# Side-chain swaps in a nanobody modelled against citrate lyase acyl carrier protein

The target was citrate lyase acyl carrier protein from Bacillota.

Target sequence: MNRPIKTGSAGTLESNDCLVTIEVNSDDSVIIHLESVVKARFGKQIELTIKETCEQLNLVGAIVSVNDKGALDFTIKARVETAVKRSL

Starting nanobody, numbered sequentially along the chain: EVQLVESGGGLVQPGGSLRLSCAASGFTVSIFQVAWFRQAPGKEREGVSGIYNFKNLTYYADSVKGRFTISSDNAKNTVYLQMNSLRPEDTAVYYCARADGRADDELDPYFYGYWGKGTLVTVSS

Here is the predicted structure of the unmutated complex.
Amino acid sequence: MNRPIKTGSAGTLESNDCLVTIEVNSDDSVIIHLESVVKARFGKQIELTIKETCEQLNLVGAIVSVNDKGALDFTIKARVETAVKRSL
Amino acid sequence: EVQLVESGGGLVQPGGSLRLSCAASGFTVSIFQVAWFRQAPGKEREGVSGIYNFKNLTYYADSVKGRFTISSDNAKNTVYLQMNSLRPEDTAVYYCARADGRADDELDPYFYGYWGKGTLVTVSS
Repeated sequence: MNRPIKTGSAGTLESNDCLVTIEVNSDDSVIIHLESVVKARFGKQIELTIKETCEQLNLVGAIVSVNDKGALDFTIKARVETAVKRSL
Repeated sequence: EVQLVESGGGLVQPGGSLRLSCAASGFTVSIFQVAWFRQAPGKEREGVSGIYNFKNLTYYADSVKGRFTISSDNAKNTVYLQMNSLRPEDTAVYYCARADGRADDELDPYFYGYWGKGTLVTVSS
């Protein structure tokens, strides 16, 4: 189980990137907040990519905030992984 | 360096079929959005079909739905456009293109930053 002990972040707000921030949560739950320039069309798909990545990392007790500027799924996954690493 | 090389164009009678190939190098087609565009003489470039294989998504312009099929062969790093039931209105130079990210309109050429040189398709009786 990977539990954040500090805030970690990765990525940028540039076109085709996303900014991911991981904050400590007070309980064991993982809360996902998504903003995206393509949210209306791809929001469900992006949330699934974020959720699956967090599950693969065995993340617990985190608030995961993603601000997406049109990133492809492999980029979103990479930013989440790095932000989680930086939060531990 | 990113490159896209189209092939398979030619002259075909109405009702015929052609398969276009887009051989990609410098990137992996299965994790990027790739699309076919076309430009008829005197017209603006328009989107035809796109594929985002990472999520098993395909997209088609209304004018080609049911007649054209986009696919990829990841082992060959190649995207295909199978064109059936061809019409004279399908006559155009066909271009393969790659987007750097996700677009609200997957068939908007503005969103695509990498383009091939095109392959000519002529449908004539």

All structures and binding effects here were model predictions, and experiments might show otherwise.

Round 1. Y59M+R102N+E106F was applied to the starting nanobody, the initial parent. Y59 in CDR2 grazed target F42, and E106 in CDR3 formed a salt bridge with target R41. R102, also in CDR3, lay against target F42, I46 and L72, hydrogen-bonded to the G70 and A71 backbone, and paired with D73. Modelling suggested much poorer binding. No reliable pose emerged, plausibly because both salt bridges were removed.

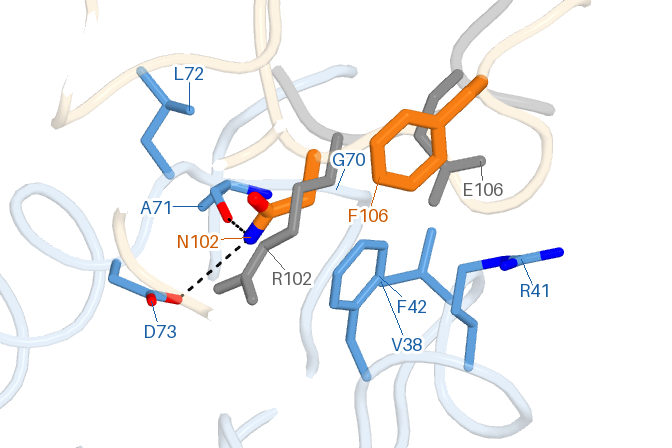
R102N and E106F near target R41, F42 and D73, with old side chains gray, new ones orange and target residues blue. These views use one predicted model apiece and draw its polar contacts as dashes; the discussion ignores those that don't recur across predictions.

Round 2. D100W+G101S altered CDR3, where both old residues brushed target N16 and L72, and G101 also G70. Versus the parent, the variant was predicted to bind far worse. It could not be placed with confidence. Larger side chains may have distorted the loop leading into binder R102.

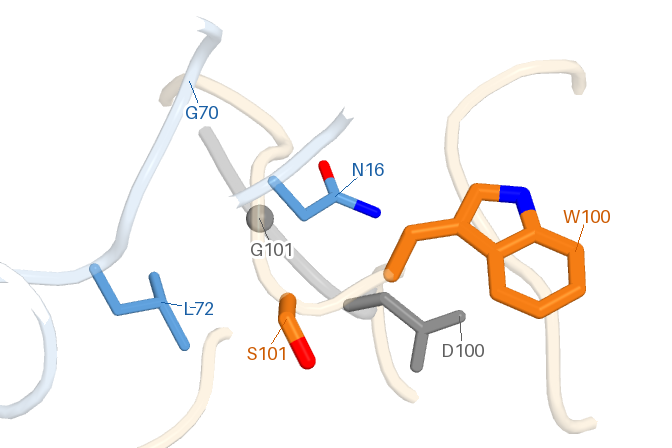
D100W and G101S, laid onto the parent's pose, near target N16, G70 and L72.

Round 3. I31E+F32Y changed CDR1, where I31 rested on target F74 and F32 on target L72 and F74. Owing to these swaps, the modelled complex strengthened, and the variant became the parent. E31 and Y32 kept the same partners, so the contacts did not explain the gain. Tyrosine preserved the aromatic ring against this hydrophobic patch.

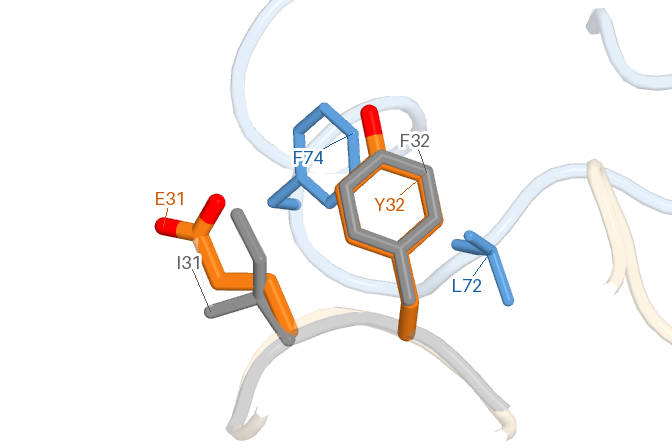
I31E and F32Y beside target L72 and F74.

Round 4. Y52K+F54I removed two aromatic rings from CDR2. Y52 had leaned on target L72 and hydrogen-bonded to D73, including its backbone, while F54 lay against D73. Predicted binding deteriorated sharply. The pose was uncertain. Although lysine could complement the charge of target D73, it probably could not reproduce tyrosine's combination of flat surface and hydroxyl.

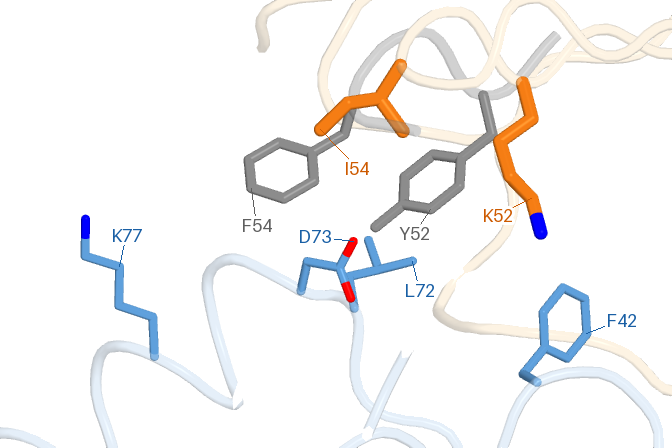
Y52K and F54I near target F42, L72 and D73.

Round 5. Y32F+D100L replaced Y32, which covered target L72 and F74, and D100, which skimmed target N16 and L72. When the pair was introduced, the computed complex was much weaker. No dependable pose remained. Phenylalanine had served at binder position 32 in the starting design, making D100L the likelier cause, perhaps through a change in CDR3 shape.

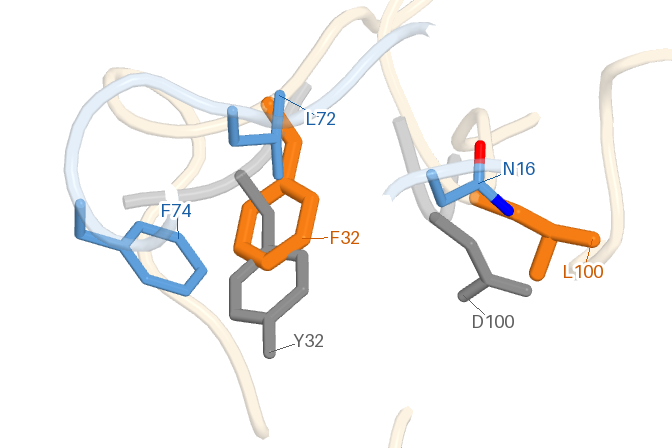
Y32F and D100L near target N16, L72 and F74.

Round 6. E31W+R102M replaced E31, on target F74, and R102, which in this parent touched target F42 and made a backbone hydrogen bond with G70. The calculations pointed to far poorer binding. The model settled on no clear pose. Methionine offered a long chain but lacked arginine's charge and side-chain hydrogen-bond donors; the bulky tryptophan may also have interfered.

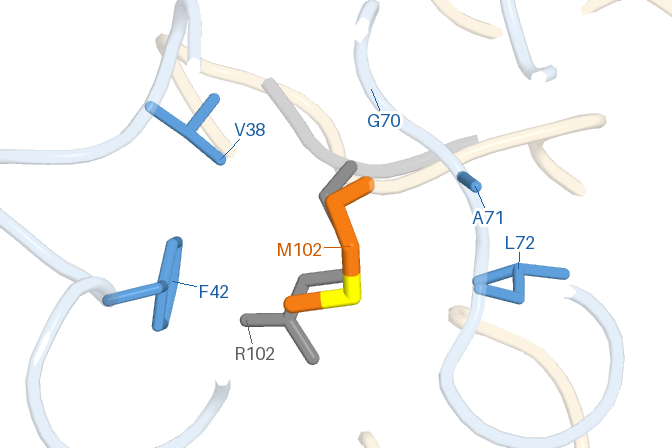
R102M near target V38, F42, G70 and L72.

Round 7. Y32M+Y52K+F54R replaced three rings: Y32 on target L72 and F74, Y52 on target L72 and D73, and F54 on target D73. Against the parent, the variant was expected to bind much worse. Its placement was unreliable. As in round 4, positive charge near target D73 apparently did not compensate for the lost rings.

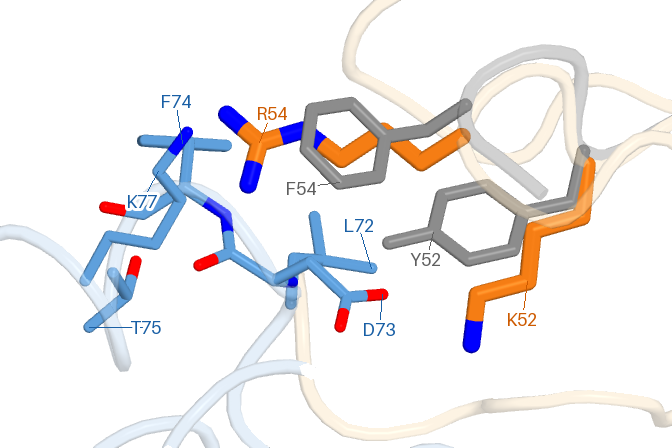
Y52K and F54R, laid onto the parent's pose, near target L72, D73 and F74.

Round 8. F54A+K55N+Y59S trimmed CDR2. F54 had rested on target D73, and Y59 had grazed target R41 and F42. K55 had formed a salt bridge with target D73 and hydrogen bonds to T49 and the Q45 backbone. With these swaps the predicted complex strengthened, and all three were carried forward. A54 only brushed target D73, N55 lay against target Q45, and S59 skimmed target R41. Binder R102 gained contact with target I46, while binder D104 traded its backbone hydrogen bond to target R41 for contact with V38. Smaller side chains may have let CDR3 seat better, though no swap could be credited individually.

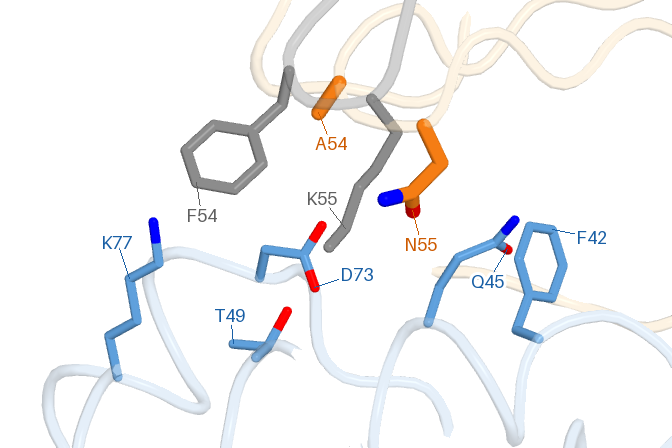
F54A and K55N near target Q45, T49 and D73.

Round 9. Q33I+Y110S changed Q33 in CDR1, which scarcely reached target L72, and Y110 in CDR3, which had no stable target contact. Computed binding improved, and this variant became the parent. I33 packed against target L72, while S110 still made no lasting contact. Binder R102 gained target V38, and binder D104 exchanged V38 for its earlier bond to R41. Binder Y52 lost its packing and side-chain hydrogen bond with target D73. Matching isoleucine to a hydrophobic leucine was a plausible benefit, although an indirect effect of Y110S remained possible.

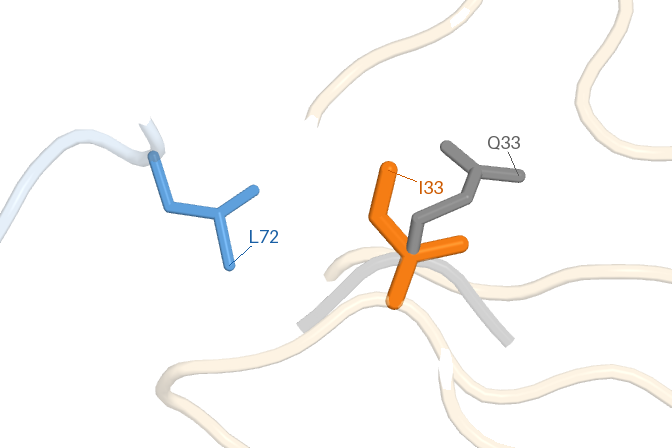
Q33I beside target L72.

Round 10. A99L+R102I altered CDR3. A99 lightly touched target L72, whereas R102 now contacted target V38, F42, I46, G70 and L72, with hydrogen bonds to the G70 and A71 backbone and a salt bridge to D73. Once these swaps were introduced, the modelled complex was far weaker. No trustworthy pose was found. Isoleucine, though hydrophobic, probably lacked the reach and polar tip this site required.

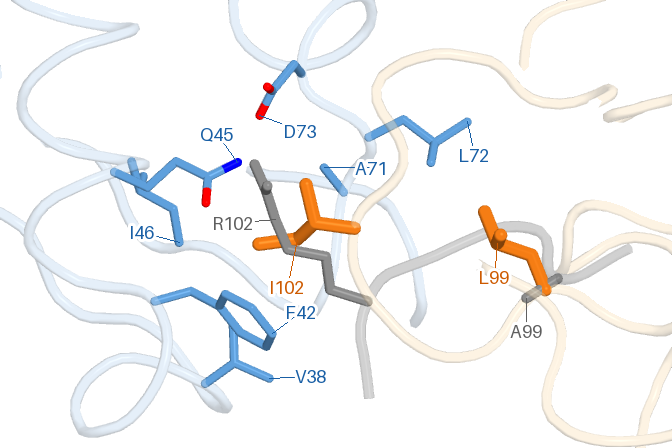
A99L and R102I near target F42, I46, L72 and D73.

Round 11. D100T+E106W removed two CDR3 acids: D100, marginally touching target N16 and L72, and E106, paired with target R41. Modelling indicated much poorer binding. T100 kept the light contacts and W106 lay against target R41 and F42. Binder Y52 regained a hydrogen bond to target D73, but binder I33 lost its packing on target L72. Aromatic contact seemed a poor substitute for the salt bridge, consistent with round 1, although D100T may have contributed.

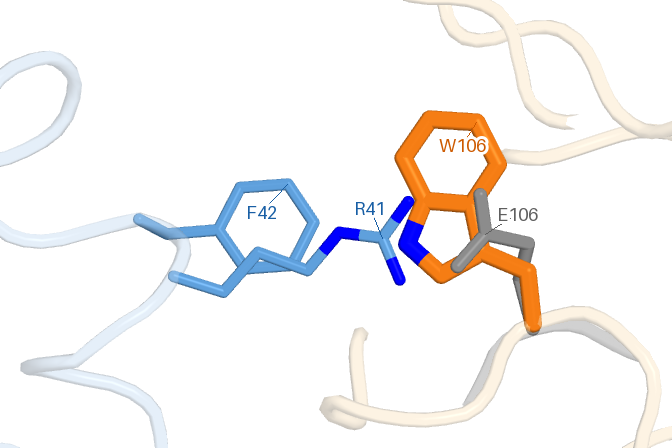
E106W beside target R41 and F42.

Round 12. E31Q+N55D replaced E31, on target F74, and N55, which in this parent touched target Q45 and hydrogen-bonded to D73. The variant was predicted to bind about as well as the parent, which was retained. Q31 stayed on target F74. D55 stayed on target Q45 but lost the hydrogen bond and brought a like charge near D73. Any resulting penalty was apparently small or offset by E31Q.

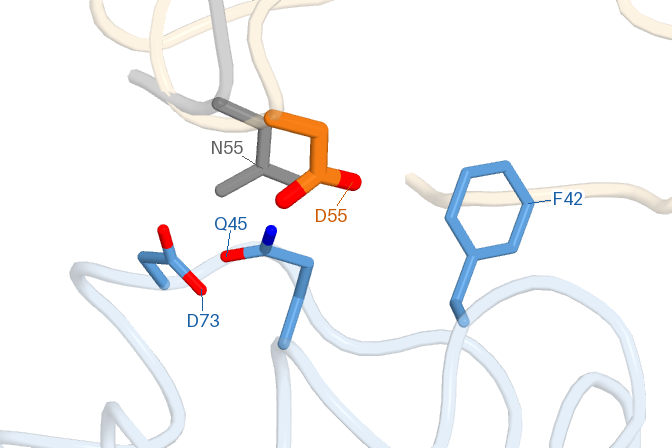
N55D near target F42, Q45 and D73.

Round 13. R102G+D104E replaced R102, which spanned the site from target V38 to D73, and D104, whose backbone bonded to target R41. Owing to the pair, the computed complex weakened greatly. Its geometry was unresolved. Glycine eliminated all the side-chain contacts of binder R102, probably a larger disturbance than lengthening an acid by one carbon.

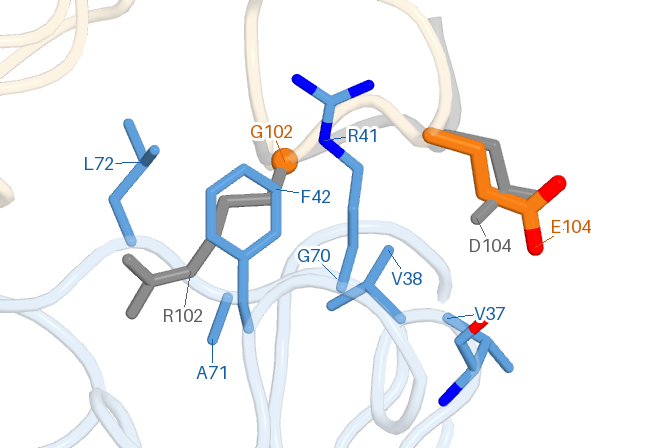
R102G and D104E near target V38, R41, F42 and G70.

Round 14. Y52E+G101Q replaced Y52, which touched target L72 and bonded to the D73 backbone, and G101, which skirted target N16, G70 and L72. Expected binding deteriorated markedly. Q101 hydrogen-bonded to target S15 and touched N16, but E52 placed a negative charge near target D73. Binder N55 lost its bond to target D73, and binder R102 lost target I46. Repulsion and the missing ring likely outweighed the new contacts.

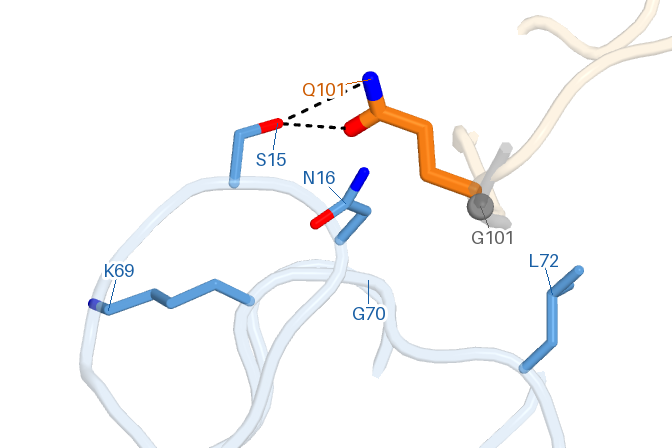
G101Q near target S15, N16 and G70.

Round 15. I33M+G101L+R102S changed I33, on target L72, G101, close to target N16, G70 and L72, and R102, with its broad packing and salt bridge to target D73. With the three introduced, the predicted complex was much weaker. No credible pose was obtained. Serine was presumably too short to replace arginine, and leucine may have crowded the turn.

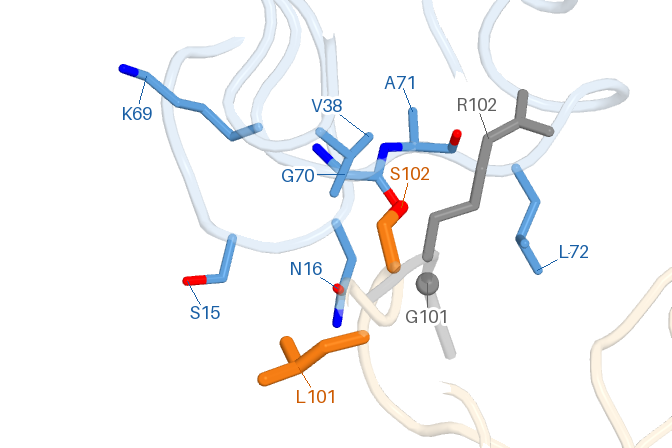
G101L and R102S, laid onto the parent's pose, near target N16, V38, G70 and L72.

Round 16. I33E+L57I+G101S replaced I33, against target L72, L57 in CDR2, against target F42, and G101, brushing target N16, G70 and L72. The prediction suggested far poorer binding. E33 left target L72 and only grazed R41 and F42. I57 touched target F42 and Q45, and S101 touched target G70 and hydrogen-bonded to N16. Binder Y52 gained contact with target F42 and a bond to D73, while binder D104 traded its bond to target R41 for V38 contact. These additions may not have repaid putting a charge beside a hydrophobic patch or losing the glycine's flexibility.

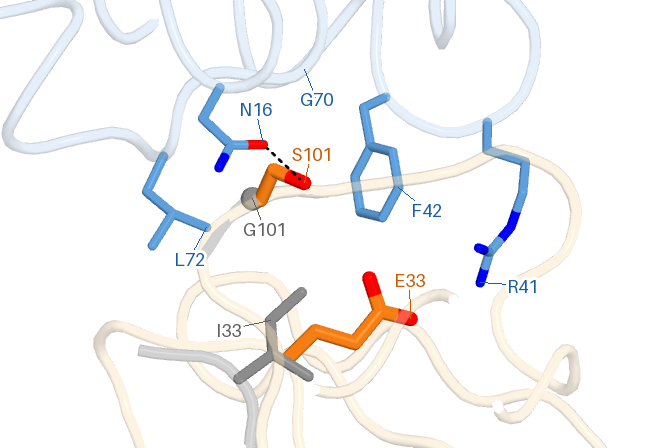
I33E and G101S near target N16, R41, F42 and L72.

Round 17. Y32P+R102Q replaced Y32, on target L72 and F74, and R102, lodged among target V38, F42, I46 and L72 and paired with D73. Versus the parent, the variant was computed to bind far worse. It yielded no convincing pose. Glutamine could not form the salt bridge, and proline removed the ring and may have bent CDR1.

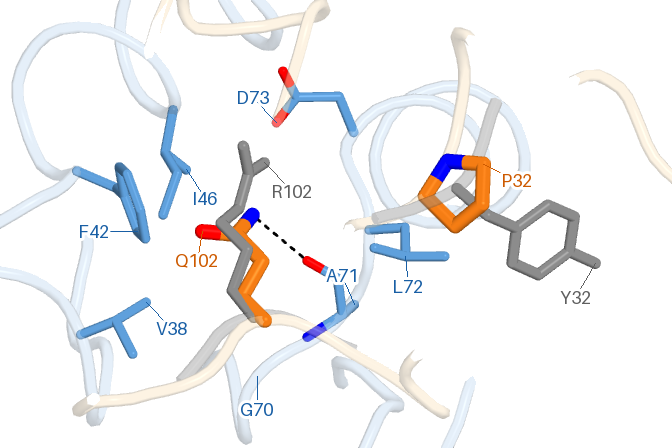
Y32P and R102Q near target F42, I46, L72 and D73.

The best design came from round 9 and carried I31E+F32Y+Q33I+F54A+K55N+Y59S+Y110S. It was predicted to bind far better than the start, with a confidently modelled interface.

Final sequence: EVQLVESGGGLVQPGGSLRLSCAASGFTVSEYIVAWFRQAPGKEREGVSGIYNANNLTSYADSVKGRFTISSDNAKNTVYLQMNSLRPEDTAVYYCARADGRADDELDPSFYGYWGKGTLVTVSS

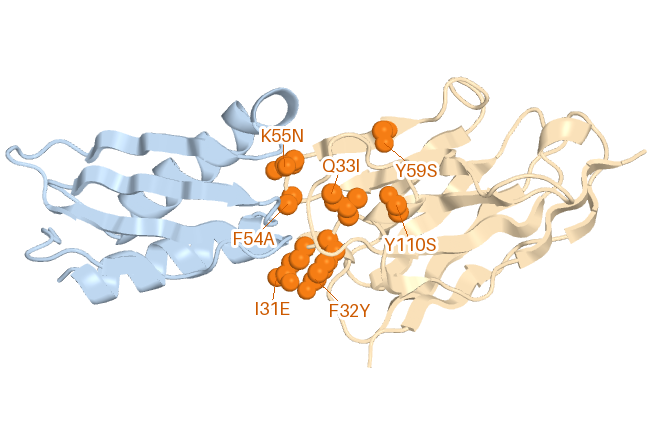
The final complex, with the target pale blue, the binder pale orange and side chains differing from the start as orange spheres.

Overall, the predictions favored arginine at binder position 102, combining a long chain against target V38, F42, I46 and L72 with polar bonds to G70, A71 and D73. Around target L72 and F74, they favored an aromatic at binder position 32, isoleucine at 33 and tyrosine at 52, while 31 accepted polar side chains. Target R41 was best served by an acid at binder position 106 and the backbone of binder D104. Binder L57 covered target F42, and smaller residues at 54, 55 and 59 were favored as a group.

The predictions disfavored replacing binder R102, Y52, D100, G101 or E106, and putting an acid at 33. Every such variant fared far worse, even where new contacts formed, although each carried other swaps that could have shared the blame.